The target was a DUF3168 domain-containing protein from Pseudomonadota.

Target sequence: MSFESDLSTLLKTICVRTFPDVAPSGTAAPFIAWQGLGGVTLRALDNTPADKRNTYMQVAVYSLTRAESLTKIRAAEDAICASAAWIARPMGEPITTYEDDTKLYGAIQRFSIWAAR

Starting antibody Fv, with heavy (H:) and light (L:) chains each numbered sequentially: VH: QVQLQQSGPRLVRPSQTLSLTCAISGDSVSNEYAAWSWIRQSPSRGLEWLGRTYYVNKWENDYAVSVKSRITVNPDTSRNQFTLQLNSVTPEDTALYYCARILLDSPPYEEDPTDYWGQGTLVTVSS VL: QSALTQPASVSGSPGQSITISCTGTSSDVRYLIKVNWYQQHPDKAPKVLLYEVSKRASGVSSRFSGSKSGNTASLTISGLQAEDQADYHCSSLVNPSTWVFGGGTKLTVL

Structure prediction before any mutation:
Amino acid sequence: MSFESDLSTLLKTICVRTFPDVAPSGTAAPFIAWQGLGGVTLRALDNTPADKRNTYMQVAVYSLTRAESLTKIRAAEDAICASAAWIARPMGEPITTYEDDTKLYGAIQRFSIWAAR
Amino acid sequence: QVQLQQSGPRLVRPSQTLSLTCAISGDSVSNEYAAWSWIRQSPSRGLEWLGRTYYVNKWENDYAVSVKSRITVNPDTSRNQFTLQLNSVTPEDTALYYCARILLDSPPYEEDPTDYWGQGTLVTVSS
Amino acid sequence: QSALTQPASVSGSPGQSITISCTGTSSDVRYLIKVNWYQQHPDKAPKVLLYEVSKRASGVSSRFSGSKSGNTASLTISGLQAEDQADYHCSSLVNPSTWVFGGGTKLTVL
């Protein structure tokens, strides 16, 4: 979808290591993973598609430090919300995590995004 | 300390290929946090980014639109260096050429997040 | 012609503060996410002052500070000194694969 391509392109300006769903094994930190979480489906009263699509999008930043993961997820929020390509609202503040196996700090945030079909 | 040492010819004839080499000490060209870049400077255009090579699960190259059809930037892991080739040069390619290490990211654990620039090589393209 | 616009020149007296602006020419692209500032004295290579908008490179005086608002980044030099007389360049990504430099600003210390 051109929406997902536009989102990926935007996130790569924050971190060149940006991937759909999951980063490949062995990817150096920092990296960003994004994935769709569904969204609200709209149809007109005659059951034709609406001209907009809603997607709930999760963005996760992983880094070797907590501070850098938060810095990058906040930059991602600012970029996503400022883009003219869609209308986006954060669905909350970032959730922080720590992955003991990889020793990476995560910052995860979700967005409700309305874009053209 | 990271140091970049440039080498290559100072005079190139029109239509030929400009080739420059940047040798790296104090870091590895395989550093996954670095982009190995070429920039040039002229009075008429100022500083002009030309392109870079970097590693994200494979070697990647990015090139400025203005030179994309003529440029190649390659890493050389065995000699710990990277190169610029600019084909089909014209007098408009006369400039002071710099190589540089520009970080892709600046993680806090990195001891030196500074960009490093080579000494510069003035290349003249004329007959 | 540059995707980043800087004033051609600025001037100030010793001890004063000055600000140099760097503005993206396209409102649809976040050119200013990874903004660097460079100082260049005559016949020398550029030296990075600030990276990622506001982070100072190693050894750079706290007199140099950076900020961003909208599509404009700013370099502020406080306590201006004669040694600050130089050319100043901003740079930024314009898309994930392309860096550009601003046209440069000549700072004169009066």
């Amino acid at each position: 979808m051109s929406f997902e391509s536009d989102l990926s392109t935007l996130l790569k300006t924050i971190c060149v290591r940006t991937f759909p769903d999951v980063a490949p094994s062995g990817t150096a930190a920092p990296f960003i993973a994004w994935q769709g979480l569904g969204g609200v489906t709209l149809r007109a009263l005659d059951n034709t598609p609406a001209d907009k699509r809603n997607t709930y999008m999760q963005v996760a930043v992983y880094s070797l430090t907590r501070a850098e993961s938060l810095t990058k997820i906040r930059a991602a929020e600012d970029a996503i919300c400022a883009s003219a390509a869609w209308i986006a609202r954060p669905m909350g503040e970032p959730i922080t995590t720590y992955e003991d196996d990889t020793k990476l700090y995560g910052a995860i945030q979700r967005f409700s995004i309305w874009a053209a079909r | 300390q990271v140091q970049l040492q440039q080498s290559g010819p100072r005079l190139v004839r029109p239509s030929q290929t400009l080739s420059l080499t940047c040798a790296i000490s104090g870091d590895s060209v395989s550093n996954e946090y670095a982009a190995w870049s070429w920039i040039r400077q002229s009075p008429s255009r100022g500083l002009e980014w030309l392109g870079r090579t970097y590693y994200v699960n494979k070697w990647e190259n990015d090139y400025a639109v203005s030179v994309k059809s003529r440029i190649t930037v390659n890493p050389d892991t065995s000699r710990n260096q990277f190169t610029l080739q600019l084909n089909s040069v014209t007098p408009e390619d006369t400039a002071l050429y710099y190589c540089a290490r520009i970080l892709l990211d600046s993680p806090p654990y990195e001891e030196d997040p500074t960009d490093y620039w080579g000494q510069g090589t003035l290349v003249t393209v004329s007959s | 012609q540059s995707a980043l616009t800087q004033p051609a020149s600025v001037s100030g007296s010793p001890g004063q503060s000055i600000t140099i602006s760097c503005t993206g020419t396209s409102s649809d692209v976040r050119y200013l996410i990874k903004v660097n500032w460079y100082q260049q004295h005559p016949d020398k290579a550029p030296k990075v002052l600030l990276y990622e908008v506001s982070k100072r490179a190693s050894g750079v005086s706290s007199r140099f500070s950076g900020s961003k608002s909208g599509n404009t980044a700013s370099l502020t030099i406080s306590g201006l000194q004669a040694e600050d007389q130089a050319d100043y360049h901003c740079s930024s990504l314009v898309n994930p694969s392309t860096w550009v430099f601003g046209g440069g600003t000549k700072l004169t210390v009066l």

All structures were computer models, and the effects on binding were predicted from them, not measured.

## Mutant 1

The first replacements were H:Tyr33Val/H:Tyr54Gln. H:Tyr33 had hydrogen-bonded to the backbone of target Ala29, and H:Tyr54 had rested against target Val16. Once they were made, the predicted interaction was severely undermined. The mutant could not be placed reliably on the target. Losing two aromatic contacts was a plausible cause, though their shares could not be separated.

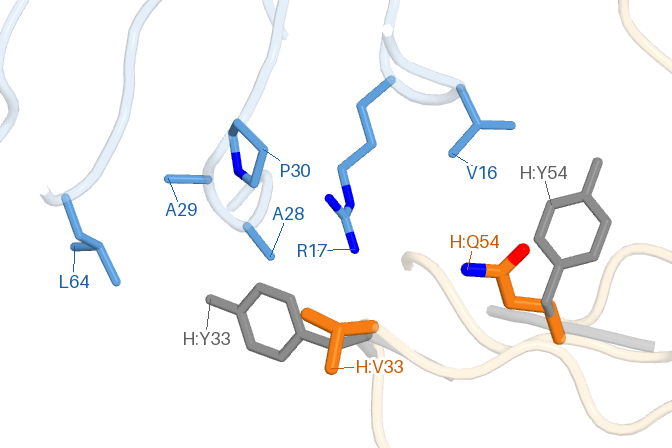
H:Tyr33Val/H:Tyr54Gln laid onto the earlier pose near target Val16 and Ala29, with old side chains gray, new ones orange and target residues blue. These views use one predicted model apiece and draw its polar contacts as dashes; the text goes by what most predictions agree on, which may be fewer bonds.

## Mutant 2

H:Tyr33Asn/H:Ser106Asn replaced the same hydrogen-bonding tyrosine and a serine that grazed target Glu68. This variant was predicted to bind far less avidly than the starting design. Again no dependable pose emerged. The shared loss of H:Tyr33 suggested that it mattered, but it was never replaced alone.

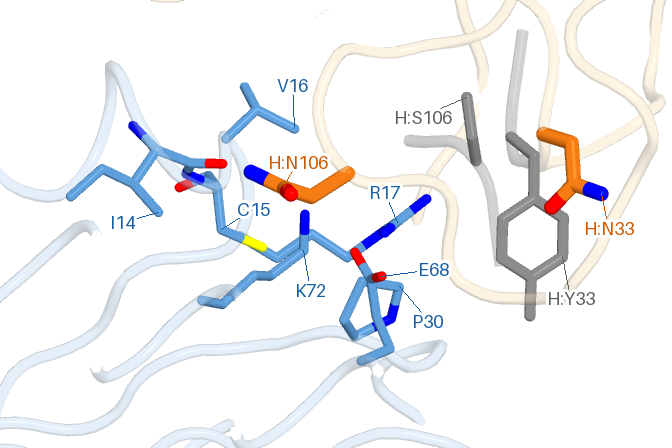
H:Tyr33Asn/H:Ser106Asn laid onto the earlier pose, with target Arg17, Pro30 and Glu68.

## Mutant 3

The replacement was H:Leu104Met, at a CDR-H3 residue lying against target Val16. The modelled hold on the target became tighter. Methionine kept that contact, and its longer, more flexible side chain may have fitted the valine better. This mutant became the working design.

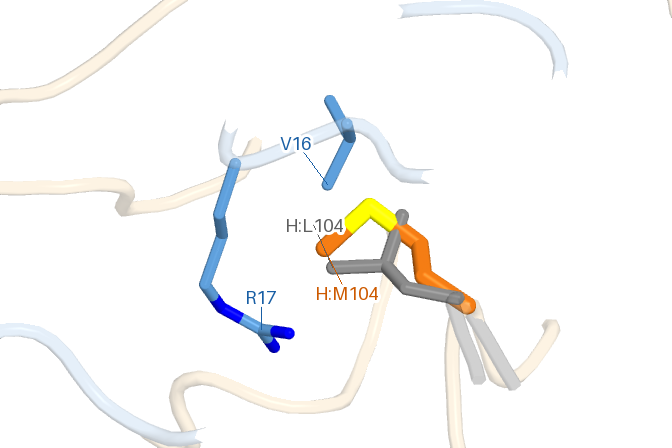
H:Leu104Met beside target Val16 and Arg17.

## Mutant 4

L:Arg30Lys/L:Tyr31Ser altered two CDR-L1 residues with no persistent target contact in the working design. With these replacements made, the computed interaction was weakened. The lysine only brushed target Ala84, the serine found no partner, and H:Asn57 gained contact with target Phe19. These contacts did not explain the decline.

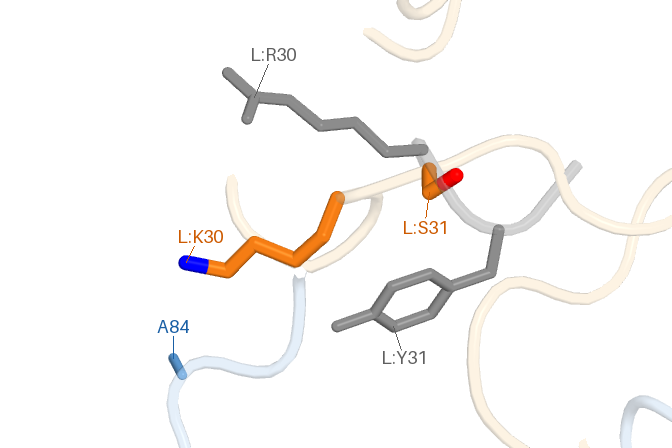
L:Arg30Lys/L:Tyr31Ser near target Ala84, with the old binder laid onto the new pose.

## Mutant 5

L:Ile33Phe/L:Lys34Leu replaced an isoleucine touching target Ile14 and a lysine close to the like-charged target Lys72. The variant was expected to bind more avidly than the working design, and both replacements were carried forward.

The phenylalanine reached target Ile14, Thr71 and Ala75, and the leucine met target Thr13, while L:Pro96 lost its packing against target Lys12 and Thr13. Either broader coverage of the helices or relief of charge repulsion could have helped; this pair alone could not distinguish them.

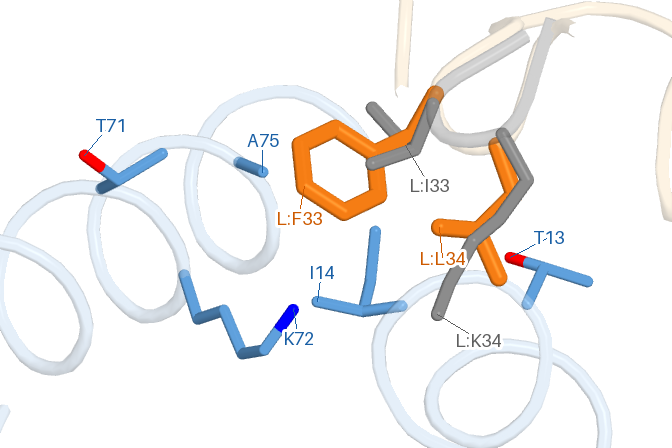
L:Ile33Phe/L:Lys34Leu among target Thr13, Ile14, Thr71, Lys72 and Ala75.

## Mutant 6

The replacement was H:Glu32Thr, at a residue forming a backbone hydrogen bond to target Arg17. The predicted hold became looser. The bond survived, as backbone bonds often do, but H:Val56 lost target Phe19 and L:Phe33 lost target Thr71. A small shift of the whole interface may have been responsible.

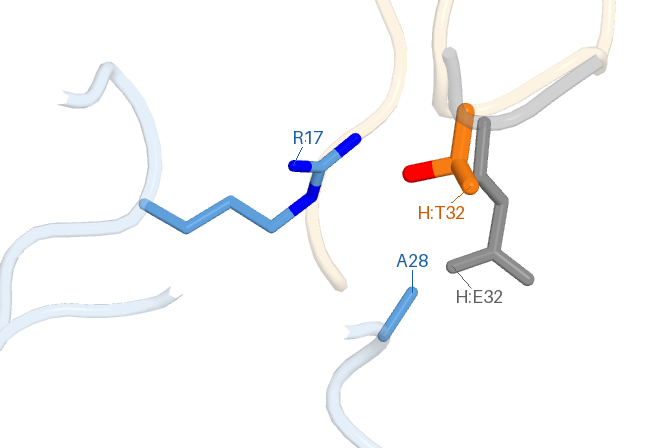
H:Glu32Thr with target Arg17 and Ala28.

## Mutant 7

L:Tyr31Arg/L:Glu52Trp replaced a tyrosine that by now lay across target Ala75, Asp78 and Ala79, and a glutamate near the like-charged target Glu68. Once both were in place, the modelled interaction was greatly undermined.

The arginine touched target Ala82, while the tryptophan made no lasting contact. L:Phe33 exchanged target Thr71 and Ala75 for Ala79. Disturbed aromatic packing along this helix probably outweighed any relief of repulsion.

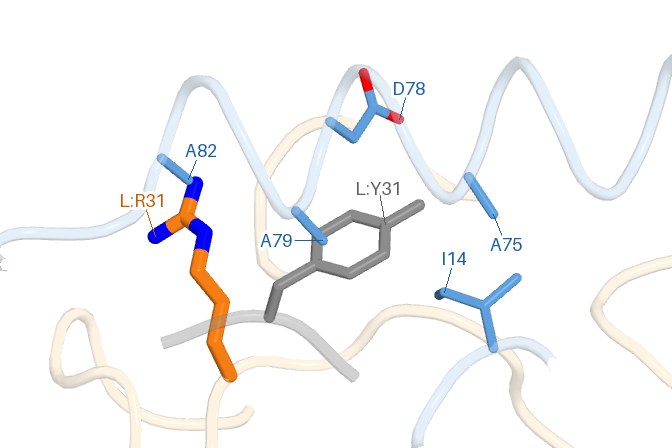
L:Tyr31Arg near target Ala75, Asp78, Ala79 and Ala82.

## Mutant 8

H:Val56Ile/L:Pro96Gly changed a valine set against target Arg17 and Phe19 and a proline that grazed target Thr9. The variant was predicted to bind much less avidly than the working design. Its placement on the target was uncertain, so crowding by isoleucine and a floppier CDR-L3 remained only possible explanations.

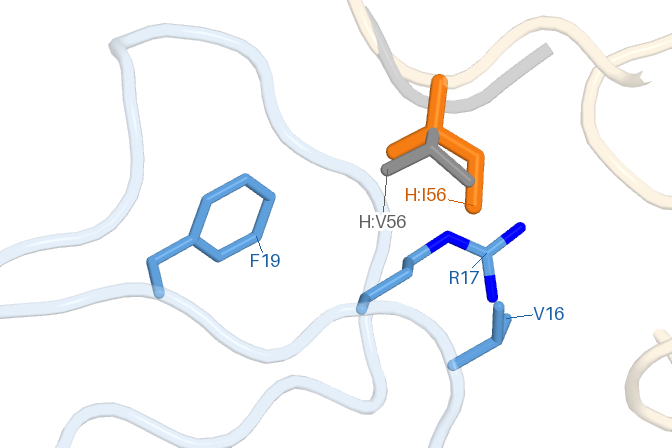
H:Val56Ile with target Val16, Arg17 and Phe19.

## Mutant 9

The replacements were H:Glu32Thr/L:Phe33Ile. The glutamate had made the backbone bond to target Arg17, and the ring had covered target Ile14, Thr71 and Ala75. The computed hold became far looser.

The bond remained, but isoleucine only skimmed target Thr13, Ile14 and Ala79, and L:Tyr31 lost that alanine. The decline exceeded that from H:Glu32Thr alone, pointing to the missing ring.

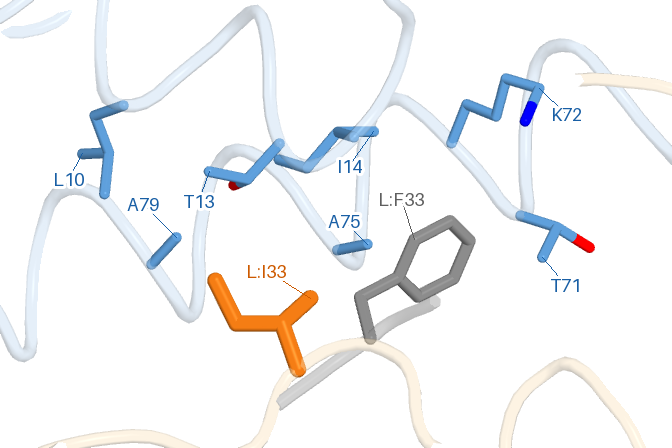
L:Phe33Ile among target Thr13, Ile14, Thr71, Ala75 and Ala79.

## Mutant 10

L:Phe33Ile/L:Pro96Gly removed the same ring together with the proline at the edge of target Thr9. After these replacements, the predicted interaction was sharply weakened. Isoleucine settled against target Ala79, L:Tyr31 traded that residue for target Ala82, and glycine made only glancing contacts with target Thr9, Lys12 and Thr13. Lost aromatic packing again seemed likely, though glycine could have contributed.

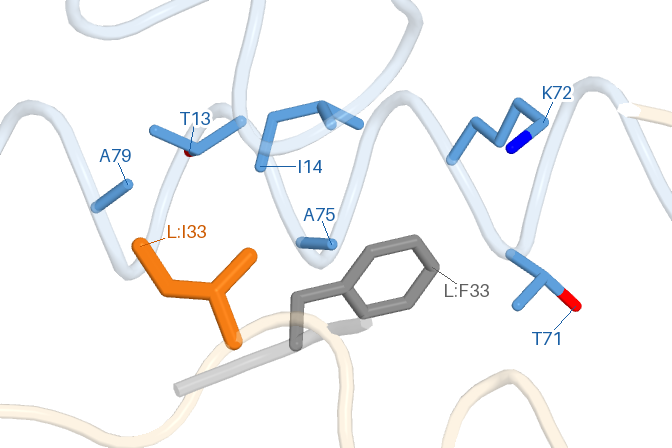
L:Phe33Ile with target Ile14, Thr71, Ala75 and Ala79.

## Mutant 11

L:Phe33Ile alone replaced the ring spanning target Ile14, Thr71 and Ala75. This variant was expected to bind far less avidly than the working design. Isoleucine packed only against target Ala79. The result isolated the value of phenylalanine, whose broad face apparently bridged the helices better than a smaller, branched side chain could.

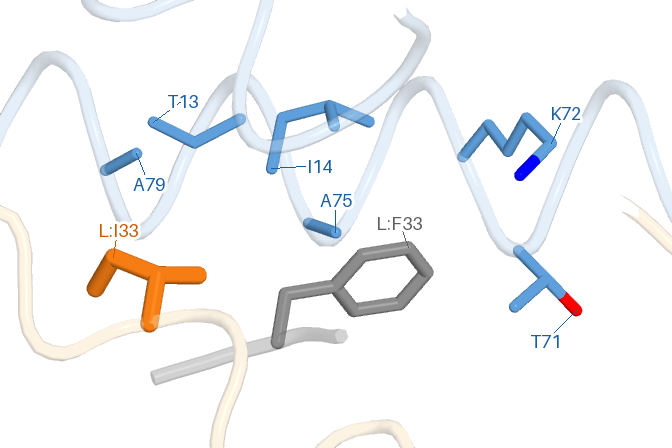
L:Phe33Ile beside target Ile14, Thr71, Ala75 and Ala79.

## Mutant 12

The replacements were H:Glu32Thr/L:Pro96Gly, at the backbone bond to target Arg17 and the faint contact with target Thr9. The modelled hold became looser. The bond persisted and glycine brushed target Thr9, Lys12 and Thr13, while the contacts with target Phe19 and Thr71 vanished as in mutant 6. That resemblance suggested that the proline mattered little.

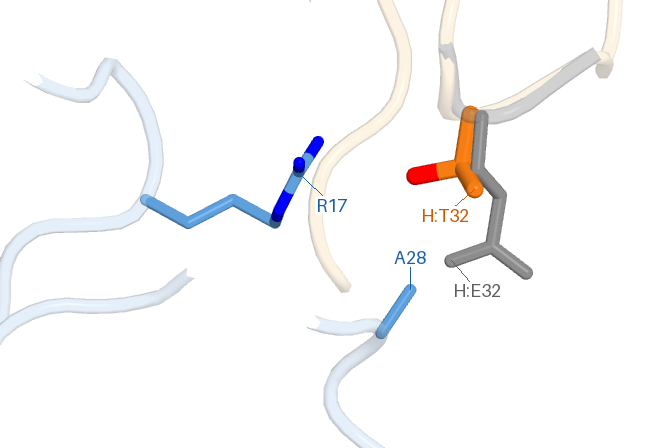
H:Glu32Thr near target Arg17 and Ala28.

## Mutant 13

H:Val56Ile/H:Met104Asn changed the valine against target Arg17 and Phe19 and the methionine against target Val16. Once they were made, the computed interaction was badly undermined.

Isoleucine touched target Val16 and Arg17, and asparagine also lay against that valine. A polar amide probably suited this nonpolar patch poorly, but H:Val56Ile had also featured in the large decline of mutant 8, so neither could be blamed alone.

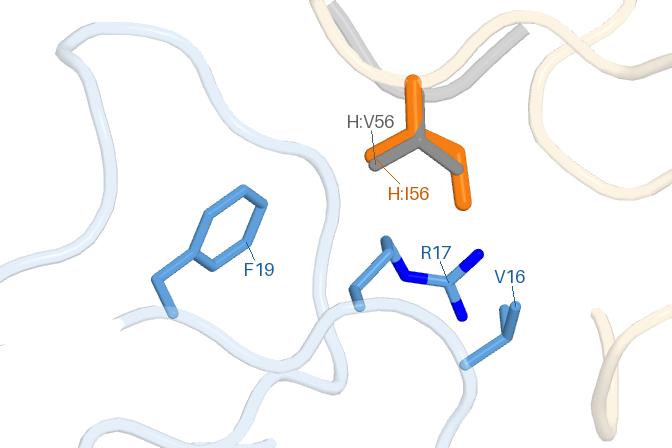
H:Val56Ile beside target Val16, Arg17 and Phe19.

## Mutant 14

H:Glu32Thr/L:Leu34Lys replaced the glutamate bonded to target Arg17 and the leucine resting on target Thr13. The variant was predicted to bind more avidly than the working design, and both replacements were kept.

Threonine retained the backbone bond, and lysine again sat near target Lys72. L:Phe33 gained target Thr13 and Ala79 but lost Thr71, H:Val56 exchanged target Phe19 for Val16, and H:Asn57 lost target Pro24. Since H:Glu32Thr alone had been unfavorable, lysine made the difference in this background, perhaps by allowing repacking that outweighed the repulsion.

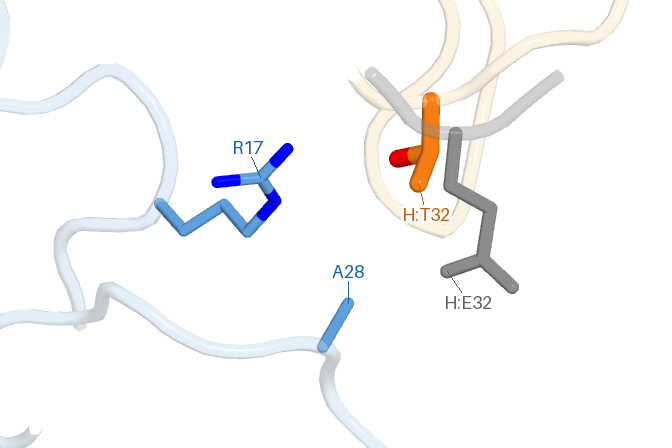
H:Glu32Thr alongside target Arg17 and Ala28.

## The resulting design

Mutant 14 was the best overall and was predicted to bind far better than the start, from which it differed by H:Glu32Thr/H:Leu104Met/L:Ile33Phe.

Final sequence: VH: QVQLQQSGPRLVRPSQTLSLTCAISGDSVSNTYAAWSWIRQSPSRGLEWLGRTYYVNKWENDYAVSVKSRITVNPDTSRNQFTLQLNSVTPEDTALYYCARILMDSPPYEEDPTDYWGQGTLVTVSS VL: QSALTQPASVSGSPGQSITISCTGTSSDVRYLFKVNWYQQHPDKAPKVLLYEVSKRASGVSSRFSGSKSGNTASLTISGLQAEDQADYHCSSLVNPSTWVFGGGTKLTVL

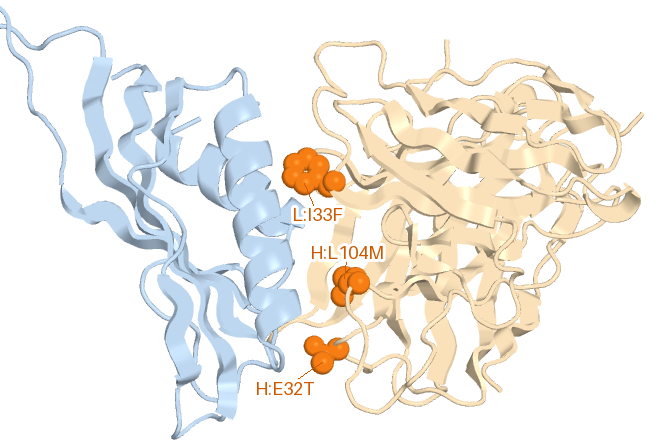
The whole final complex, with the target pale blue, the binder pale orange and side chains differing from the start as orange spheres.

The predictions most clearly favored an aromatic ring at L:33, against target Thr13, Ile14 and Ala79. Around target Val16 they favored hydrophobic packing, with methionine preferred to leucine at H:104, accompanied by H:Tyr54 and H:Val56. L:Tyr31 covered target Asp78 and Ala79. Polar anchors, never varied, included salt bridges from H:Asp105 to target Arg17 and Lys72, and hydrogen bonds from L:Asn95 and L:Ser97 to target Thr13.

The models argued against shrinking L:Phe33 to isoleucine. On paired evidence only, they also disfavored replacing H:Tyr33, H:Tyr54 or L:Tyr31, enlarging H:Val56, or making H:104 polar. Nor did they always reward removing a like charge: with threonine at H:32, they preferred lysine to leucine at L:34, despite the nearby target Lys72.